# Editing a minibinder against a Bacillota thioesterase-like protein

The target was a fluoroacetyl-CoA-specific thioesterase-like domain-containing protein from Bacillota.

Target sequence, possibly a single domain: MELKTIRIQRVVEQQNLASVMKSGSLDVLATPQMIAWMEEAACLCLDLDQGKTSVGISMNVSHDMASPLGQTITIEAKMVHVEGRKIDYEVQAFQDGKSIGKGVHSRFVVDAQKFMDKTYKK

Starting minibinder: SFADFNEDEESPAELRRLLRILLRSRREQEERAAAGIASPAEPPANLELLIEMIEERIAEREQ

This is the structural model for those sequences.
């Protein structure tokens, strides 16, 4: 399987602020929002057959720089290893060419219906 | 692509390999937590559910 890198751009809007998401008190990009964008980019690396999806199994990142309302953020997810149904990534976010956060992420490919059935039926 | 993956056709050997991968991932996550290495936010942890699903599949295939 070919290892893929995806880059996306997102603008920090009011719904993305820590004060609004309740992950902090300041009007800056919320850490969980940066992380959600990293997951989104990681998902875009995968071209899965109908009925399949991936689920996140770990996310270990630092958030190193604050970003103001209106800032454009570039998010990069780079596949670095595939082992069976597990995919490992390096993820990073930038503003104006400067890193604002980075780390590692892992996903596992599943049958979507079976995963949902297990989640809800237990 | 993951086109060759089919949960109903995975052999017990393949399932055990997947289980070892997931158990290693869980151990690594536990080691980070024990060392006090915290992430500002983490995605939902699905490891336990996935381990249970694989264990159930192994049991079904060995009946």
């Amino acid at each position: 399987m070919e290892l893929k890198t995806i880059r996306i751009q997102r603008v920090v809007e009011q719904q993305n602020l820590a004060s609004v998401m309740k992950s902090g008190s300041l009007d800056v990009l919320a850490t969980p929002q940066m992380i959600a964008w990293m997951e989104e980019a990681a998902c875009l690396c995968l071209d899965l057959d109908q009925g399949k999806t991936s689920v996140g199994i770990s996310m270990n990142v630092s958030h190193d720089m604050a970003s103001p309302l209106g800032q454009t953020i570039t998010i990069e997810a780079k596949m670095v290893h595939v082992e069976g149904r597990k995919i490992d990534y390096e993820v990073q976010a930038f503003q104006d060419g400067k890193s604002i956060g980075k780390g590692v992420h892992s996903r596992f490919v599943v049958d979507a219906q079976k995963f949902m059935d297990k989640t809800y039926k237990k | 692509s993951f086109a060759d993956f089919n949960e109903d056709e995975e052999s017990p050997a393949e399932l055990r390999r997947l289980l070892r991968i997931l158990l290693r991932s869980r151990r690594e996550q536990e080691e980070r937590a024990a060392a006090g290495i915290a992430s500002p936010a983490e995605p939902p942890a699905n490891l336990e559910l996935l381990i249970e699903m694989i264990e159930e599949r192994i049991a079904e295939r060995e009946q």

All structures and binding outcomes described here were computed, and none was measured.

1. Introducing Phe5Leu+Arg32Glu+Ser39Met into the starting binder, the first template, lowered predicted binding. Binder Phe5 had rested against target Lys52, Arg85, Val109 and Val110, while Arg32 had grazed target Asn60 and Ser39 had hydrogen-bonded to the backbone of target Val61. The variant could not be placed reliably. Losing the ring or the hydroxyl could have mattered, but the effects were not separable.

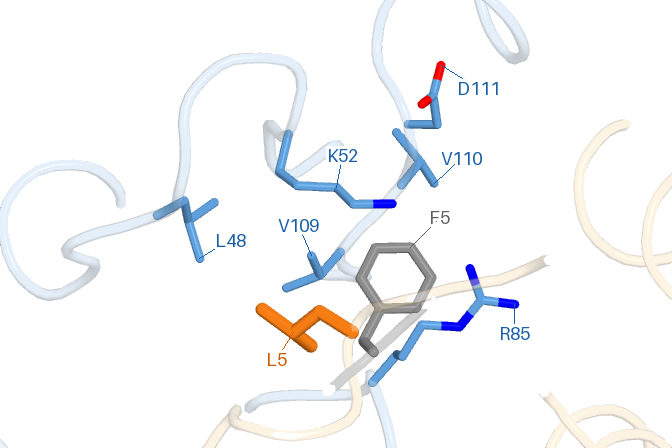
Phe5Leu near target Lys52, Arg85, Val109 and Val110, with the old side chain gray, the new one orange and target residues blue. These views use one predicted model apiece and draw its polar contacts as dashes; the text counts only contacts that most of the models share.

2. Computationally, the binder carrying Arg24Gly+Ala41Gly+Leu50Glu bound less favorably than the template. Binder Arg24 had formed a salt bridge with target Glu83, Ala41 had touched target Ile35, and Leu50 had sat against target Val55, Phe108 and Phe115. No dependable pose emerged. A carboxylate on that hydrophobic surface and glycines in both helices were all plausible liabilities.

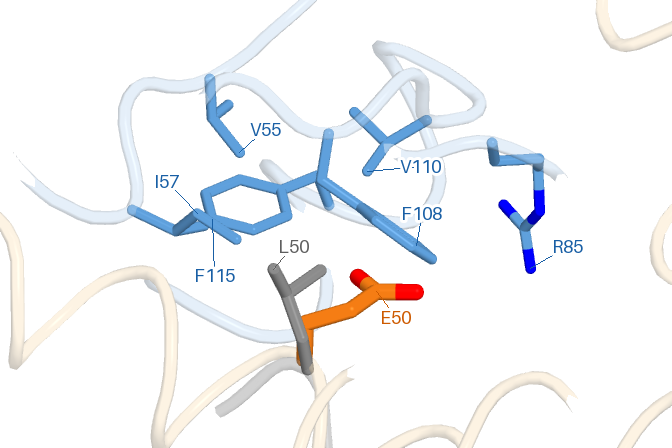
Leu50Glu with target Val55, Phe108 and Phe115.

3. Leu22Phe greatly weakened predicted binding. Leu22, on the binder's first helix, had leaned on target Phe108. Phenylalanine kept the site hydrophobic, so the larger, more rigid ring may simply have lacked room, although the modelled complex was too uncertain to show a clash.

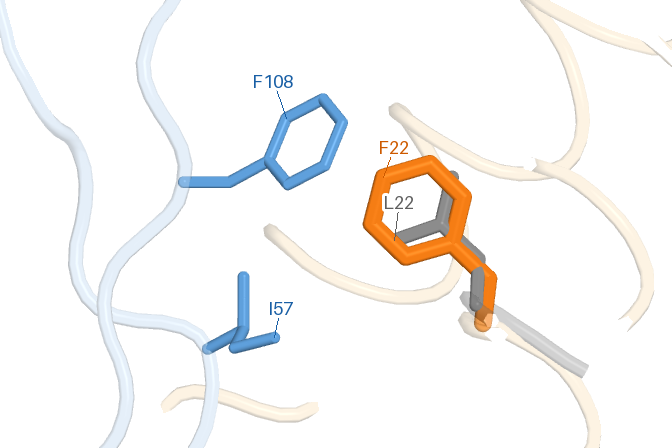
Leu22Phe beside target Ile57 and Phe108.

4. Next to the template, the Leu49Glu variant was predicted to bind worse. Leu49, on the binder's second helix, had covered target Phe115, Lys118 and Thr119. Glutamate might in principle have paired with the lysine, but the variant had no well-defined placement. The site probably needed nonpolar cover for the ring and the lysine's aliphatic stem more than another charge.

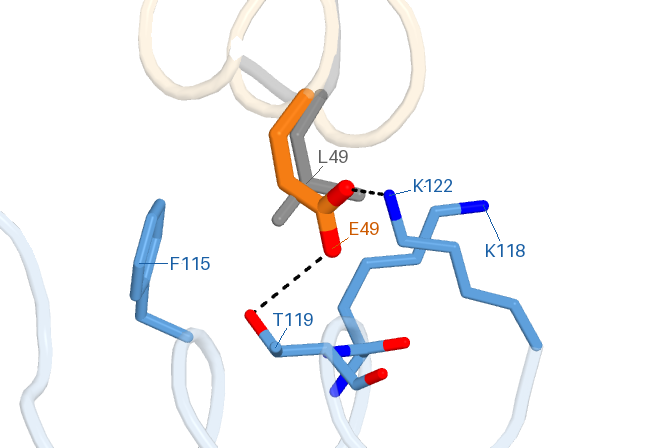
Leu49Glu with target Phe115, Lys118 and Thr119.

5. Arg24Lys+Asn46Ile+Leu50Val, within the binding region, disfavored modelled binding. Lysine kept the charge with which binder Arg24 had paired with target Glu83. Isoleucine, however, had no side-chain group to reproduce the hydrogen bond from binder Asn46 to the backbone of target Gly56, and valine had less reach toward target Phe108 and Phe115. Without a trustworthy pose, these remained possible explanations only.

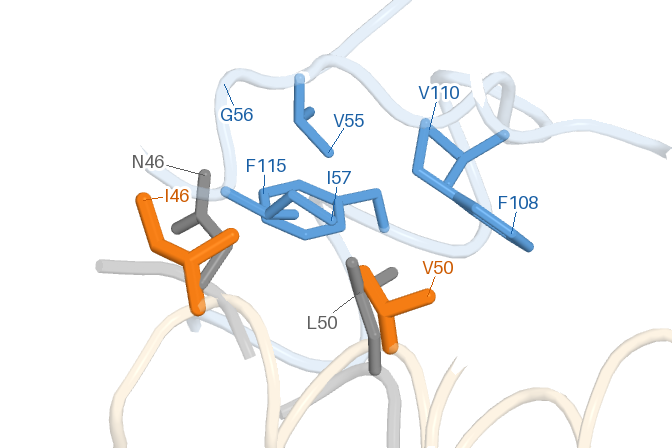
Leu50Val and Asn46Ile near target Val55, Gly56, Phe108 and Phe115.

6. The computed outcome of Glu42Gln was a complex of about the same stability. Binder Glu42 had only brushed target Met59 and Asn60, and the glutamine made no persistent contact. The charge at this peripheral position apparently mattered little, and the template kept its glutamate.

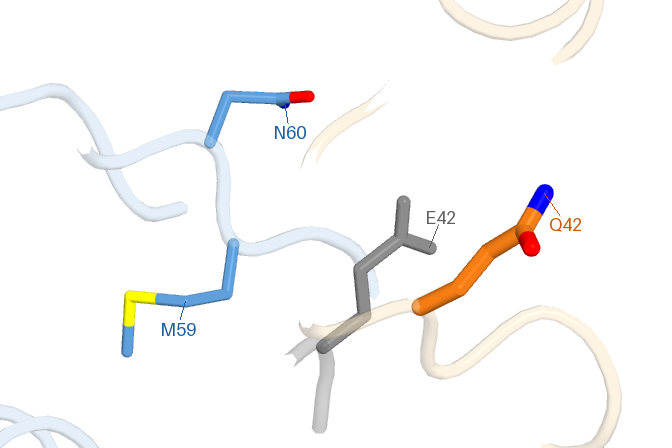
Glu42Gln beside target Met59 and Asn60.

7. Introducing Asp4Asn+Pro43Met+Ile54Tyr raised predicted binding greatly, and the variant became the template. Binder Pro43 had rested on target Ser58 alone, whereas Met43 lay along the target strand from Gly56 to Met59 and reached Glu39 and His105. Binder Ile54 had just grazed target Arg85, while Tyr54 hydrogen-bonded to it and met target Phe108. Binder Asn4 lightly touched target Asp49, where aspartate had made no lasting contact. The binder's central loop also gained packing on target Ser58, Met59 and Asn60, though some was lost elsewhere, including binder Leu50 on target Val55. Flexible methionine seemed suited to filling space beside the strand, and tyrosine to a partly polar, partly aromatic site, but this step alone could not divide the credit.

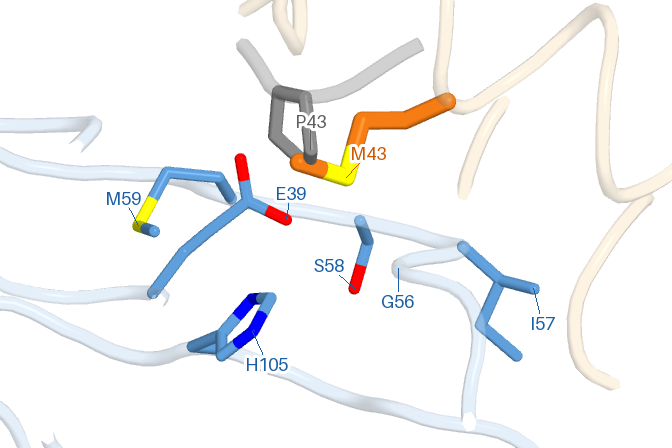
Pro43Met with target Glu39, Gly56 to Met59 and His105, the old binder laid onto the new pose.

8. Computationally, the binder carrying Leu47Ile bound far less favorably than the new template. Both isomers contacted target Ile57, so the local contact did not explain the result. Elsewhere, binder Ile37, Ser39 and Pro40 lost their newly acquired packing, with Ser39 shifting to target Asn60. Branching close to the helix backbone may have disturbed the seating of the neighboring loop.

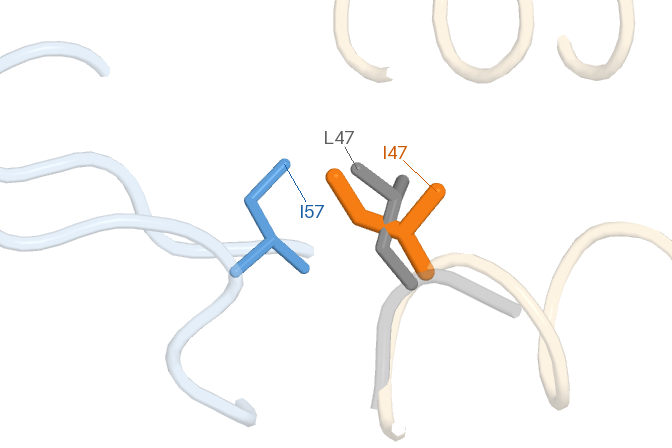
Leu47Ile beside target Ile57.

9. Phe2Ile+Pro40Ile+Met53Val sharply weakened predicted binding. Binder Ile2 kept target Met1, Ile87 and Val109 and added Arg85, but missed Leu48 and Val82, which the ring had reached. Binder Val53 retained target Lys118 while losing Lys114 and Phe115. Binder Ile40 traded packing on target Met59 for a backbone hydrogen bond to it and contact with target Ile35. Reduced hydrophobic coverage plausibly outweighed the gains, which included new hydrogen bonds to target Asp49.

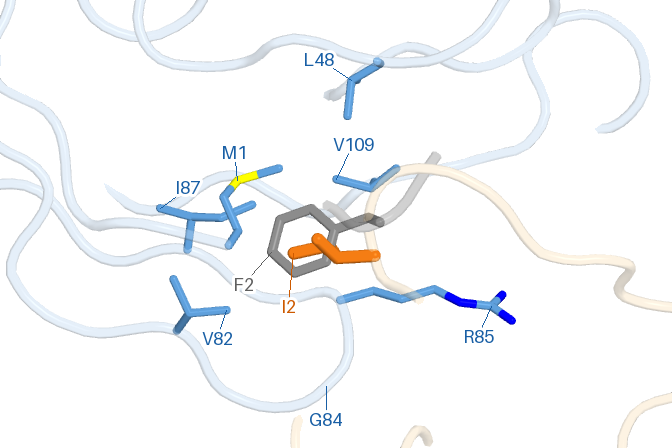
Phe2Ile among target Met1, Leu48, Val82, Ile87 and Val109.

10. Next to the template, the Ala3Arg variant was predicted to bind better, and it was carried forward. Ala3, in the binder's N-terminal loop, had scarcely reached target Asp49. Arg3 lay against target Asp47, hydrogen-bonded to its backbone, and made a main-chain hydrogen bond with Asp49. Binder Asn4 now also packed against and hydrogen-bonded to target Asp49. Arginine suited this acidic loop, although no salt bridge appeared, and the benefit seemed to come from fastening the loops together.

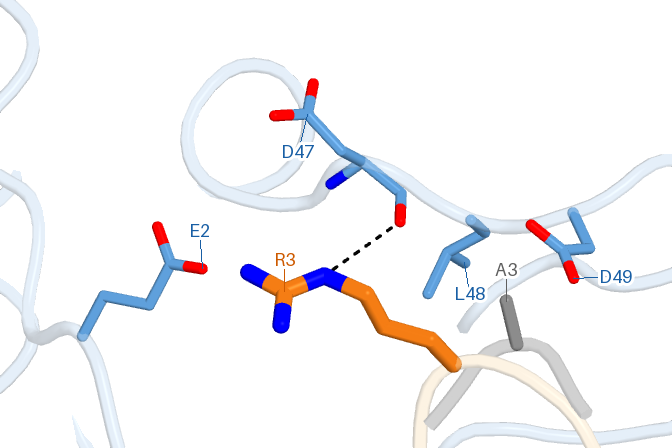
Ala3Arg with target Glu2, Asp47, Leu48 and Asp49.

11. Glu10Met+Ser25Thr+Leu47Val, on the binding face, strongly disfavored modelled binding. Binder Met10 gave up the salt bridge to target Arg85, and Thr25 lost serine's hydrogen bond to target Lys86, each leaving only glancing contact. Binder Val47 still met target Ile57, but it shared the β-branching of the isoleucine in step 8. Binder Arg3 also lost its hold on target Asp47 and Asp49. Any of the edits could have contributed.

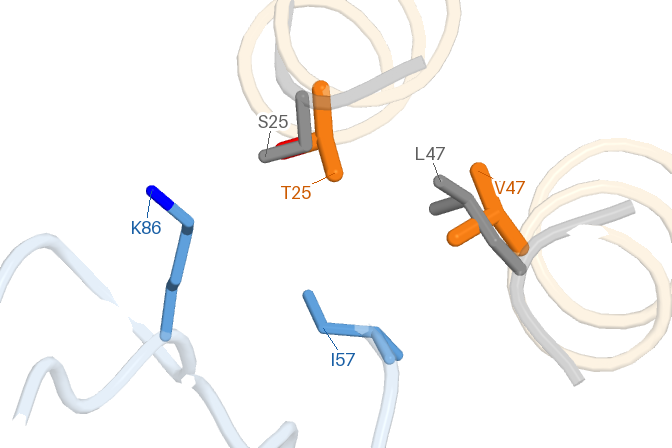
Ser25Thr and Leu47Val with target Ile57 and Lys86.

12. The predicted outcome of Gln29Asn was essentially unchanged stability, and the template stayed as it was. The shorter amide still hydrogen-bonded to the backbone of target Ile57, which probably accounted for the tolerance. Binder Asn4 lost its hydrogen bond to target Asp49, and binder Leu18 its contact with target Phe108, at no evident cost.

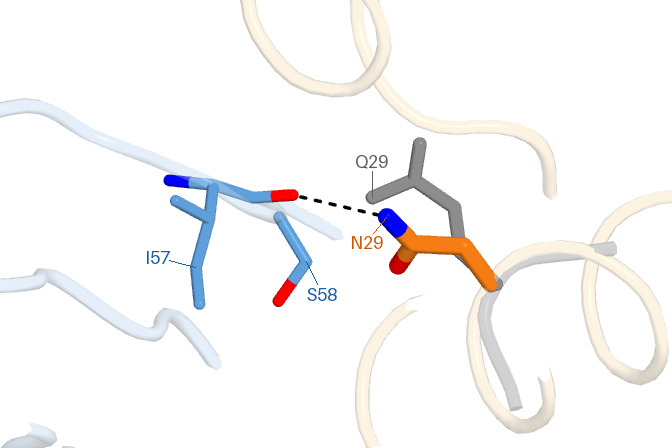
Gln29Asn beside target Ile57 and Ser58.

13. Introducing Arg3Leu+Glu10Gly+Leu50Phe lowered predicted binding severely, leaving no credible pose. The edits removed the arginine that had engaged target Asp47 and the glutamate that had paired with target Arg85. They also put a bulky ring where binder Leu50 had fitted against target Phe108 and Phe115. As in the other Leu50 variants, the accompanying edits obscured that position's share.

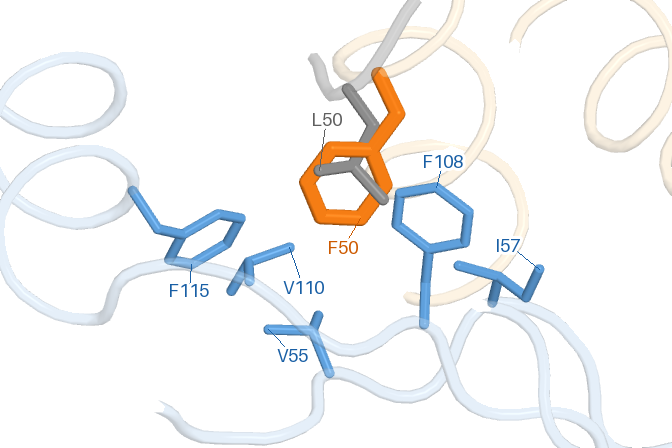
Leu50Phe near target Val55, Phe108 and Phe115.

14. Computationally, the binder carrying Pro40Asp bound much less favorably than the template. Pro40, in the binder's central loop, had rested on target Met59, which aspartate only skimmed. Farther away, binder Arg3 and Asn4 lost their hydrogen bonds to target Asp49. A charged group was probably a poor partner for methionine, and the loop may also have missed proline's rigidity.

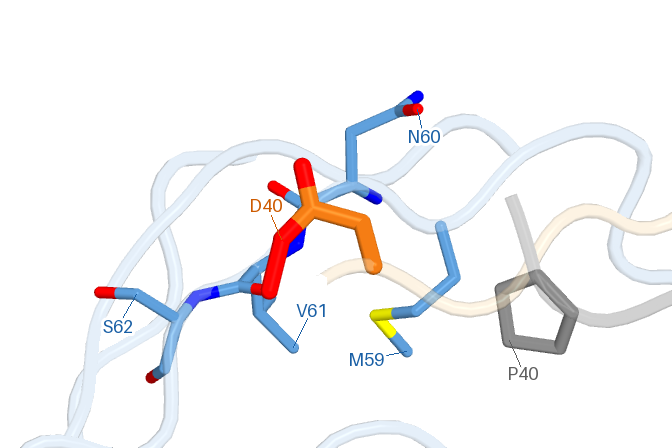
Pro40Asp with target Met59, Asn60 and Val61, the old binder laid onto the new pose.

15. Leu18Lys greatly weakened predicted binding. Leu18, on the binder's first helix, had nestled against target Arg85 and Phe108. The variant's position on the target was unresolved, but replacing a branched hydrophobe with a positive charge next to an arginine probably cost packing and added repulsion.

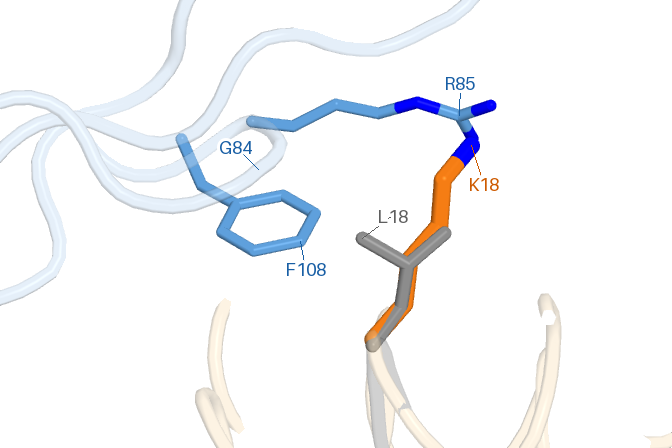
Leu18Lys near target Gly84, Arg85 and Phe108, the variant laid onto the earlier design's pose.

16. Next to the template, the Met43Ala variant was predicted to bind far worse. Alanine kept contact with target Ile57 and Ser58 but no longer reached Glu39, Gly56, Met59 or His105. Binder Gln29 and Ile37 also lost their hydrogen bonds to target Ile57 and Asn60, respectively. This lone edit showed that the template depended on the methionine, probably both for direct packing and for seating its neighbors.

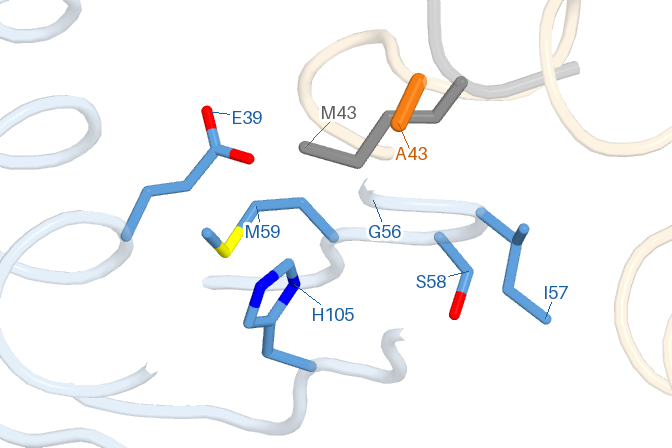
Met43Ala with target Glu39, Gly56 to Met59 and His105.

17. Arg3Ala+Ser39Thr+Met43Pro, at the interface, strongly disfavored modelled binding. Binder Ala3 touched target Leu48 but lacked the hydrogen bonds to Asp47 and Asp49, and Pro43 held no consistent contact. Binder Ser39 had engaged target Ser58, Met59 and Asn60, whereas Thr39 moved to target Val61. The result agreed with the separate evidence for Arg3 and Met43, though the threonine's own effect remained unknown.

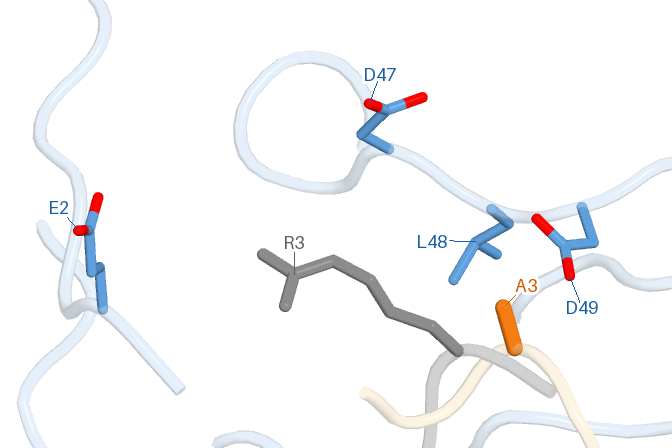
Arg3Ala with target Glu2, Asp47, Leu48 and Asp49.

The best design was the template from step 10, carrying Ala3Arg+Asp4Asn+Pro43Met+Ile54Tyr. It was predicted to bind far better than the starting binder, and its interface was modelled with confidence.

Final sequence: SFRNFNEDEESPAELRRLLRILLRSRREQEERAAAGIASPAEMPANLELLIEMYEERIAEREQ

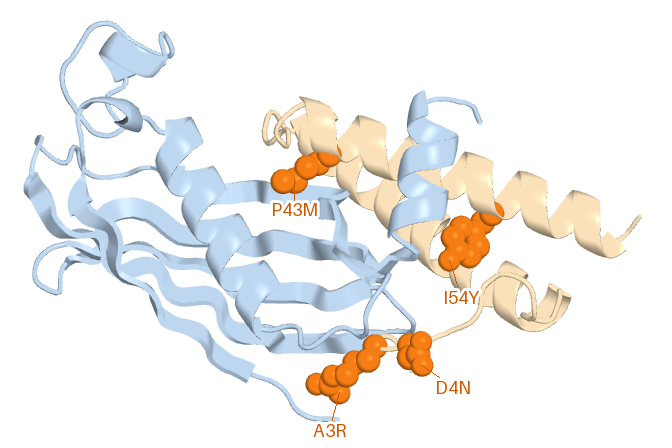
The whole final complex, with the target pale blue, the binder pale orange and the side chains that differ from the start as orange spheres.

Overall, the predictions favored closely fitted hydrophobic side chains. Single edits supported a long, flexible methionine at binder position 43, along target Gly56 to Met59, and proline at position 40, against target Met59. They also supported binder Leu18 and Leu22 on target Phe108, Leu47 on target Ile57, and Leu49 on target Phe115. Binder Phe2, Phe5, Leu50, Met53 and Tyr54 extended this packing, but their importance was less certain because they were edited only in combination.

Around that core, the predictions favored arginine at binder position 3, which joined Asn4 in holding the target loop from Asp47 to Asp49. Either amide served at binder position 29, and position 42 did not need its charge. The best design also kept hydrogen bonds from binder Ser25, Ser39 and Asn46, acidic partners for target Arg85, Lys114 and Lys118, and binder Arg24 opposite target Glu83, none of them tested alone.

The predictions argued against putting charge in place of binder Leu18, Pro40 or Leu49, and against shortening Met43. Keeping a site hydrophobic was not enough either: a ring at binder position 22 and a β-branched isomer at position 47 each carried a large predicted cost, suggesting that this surface was as selective for shape as for chemistry.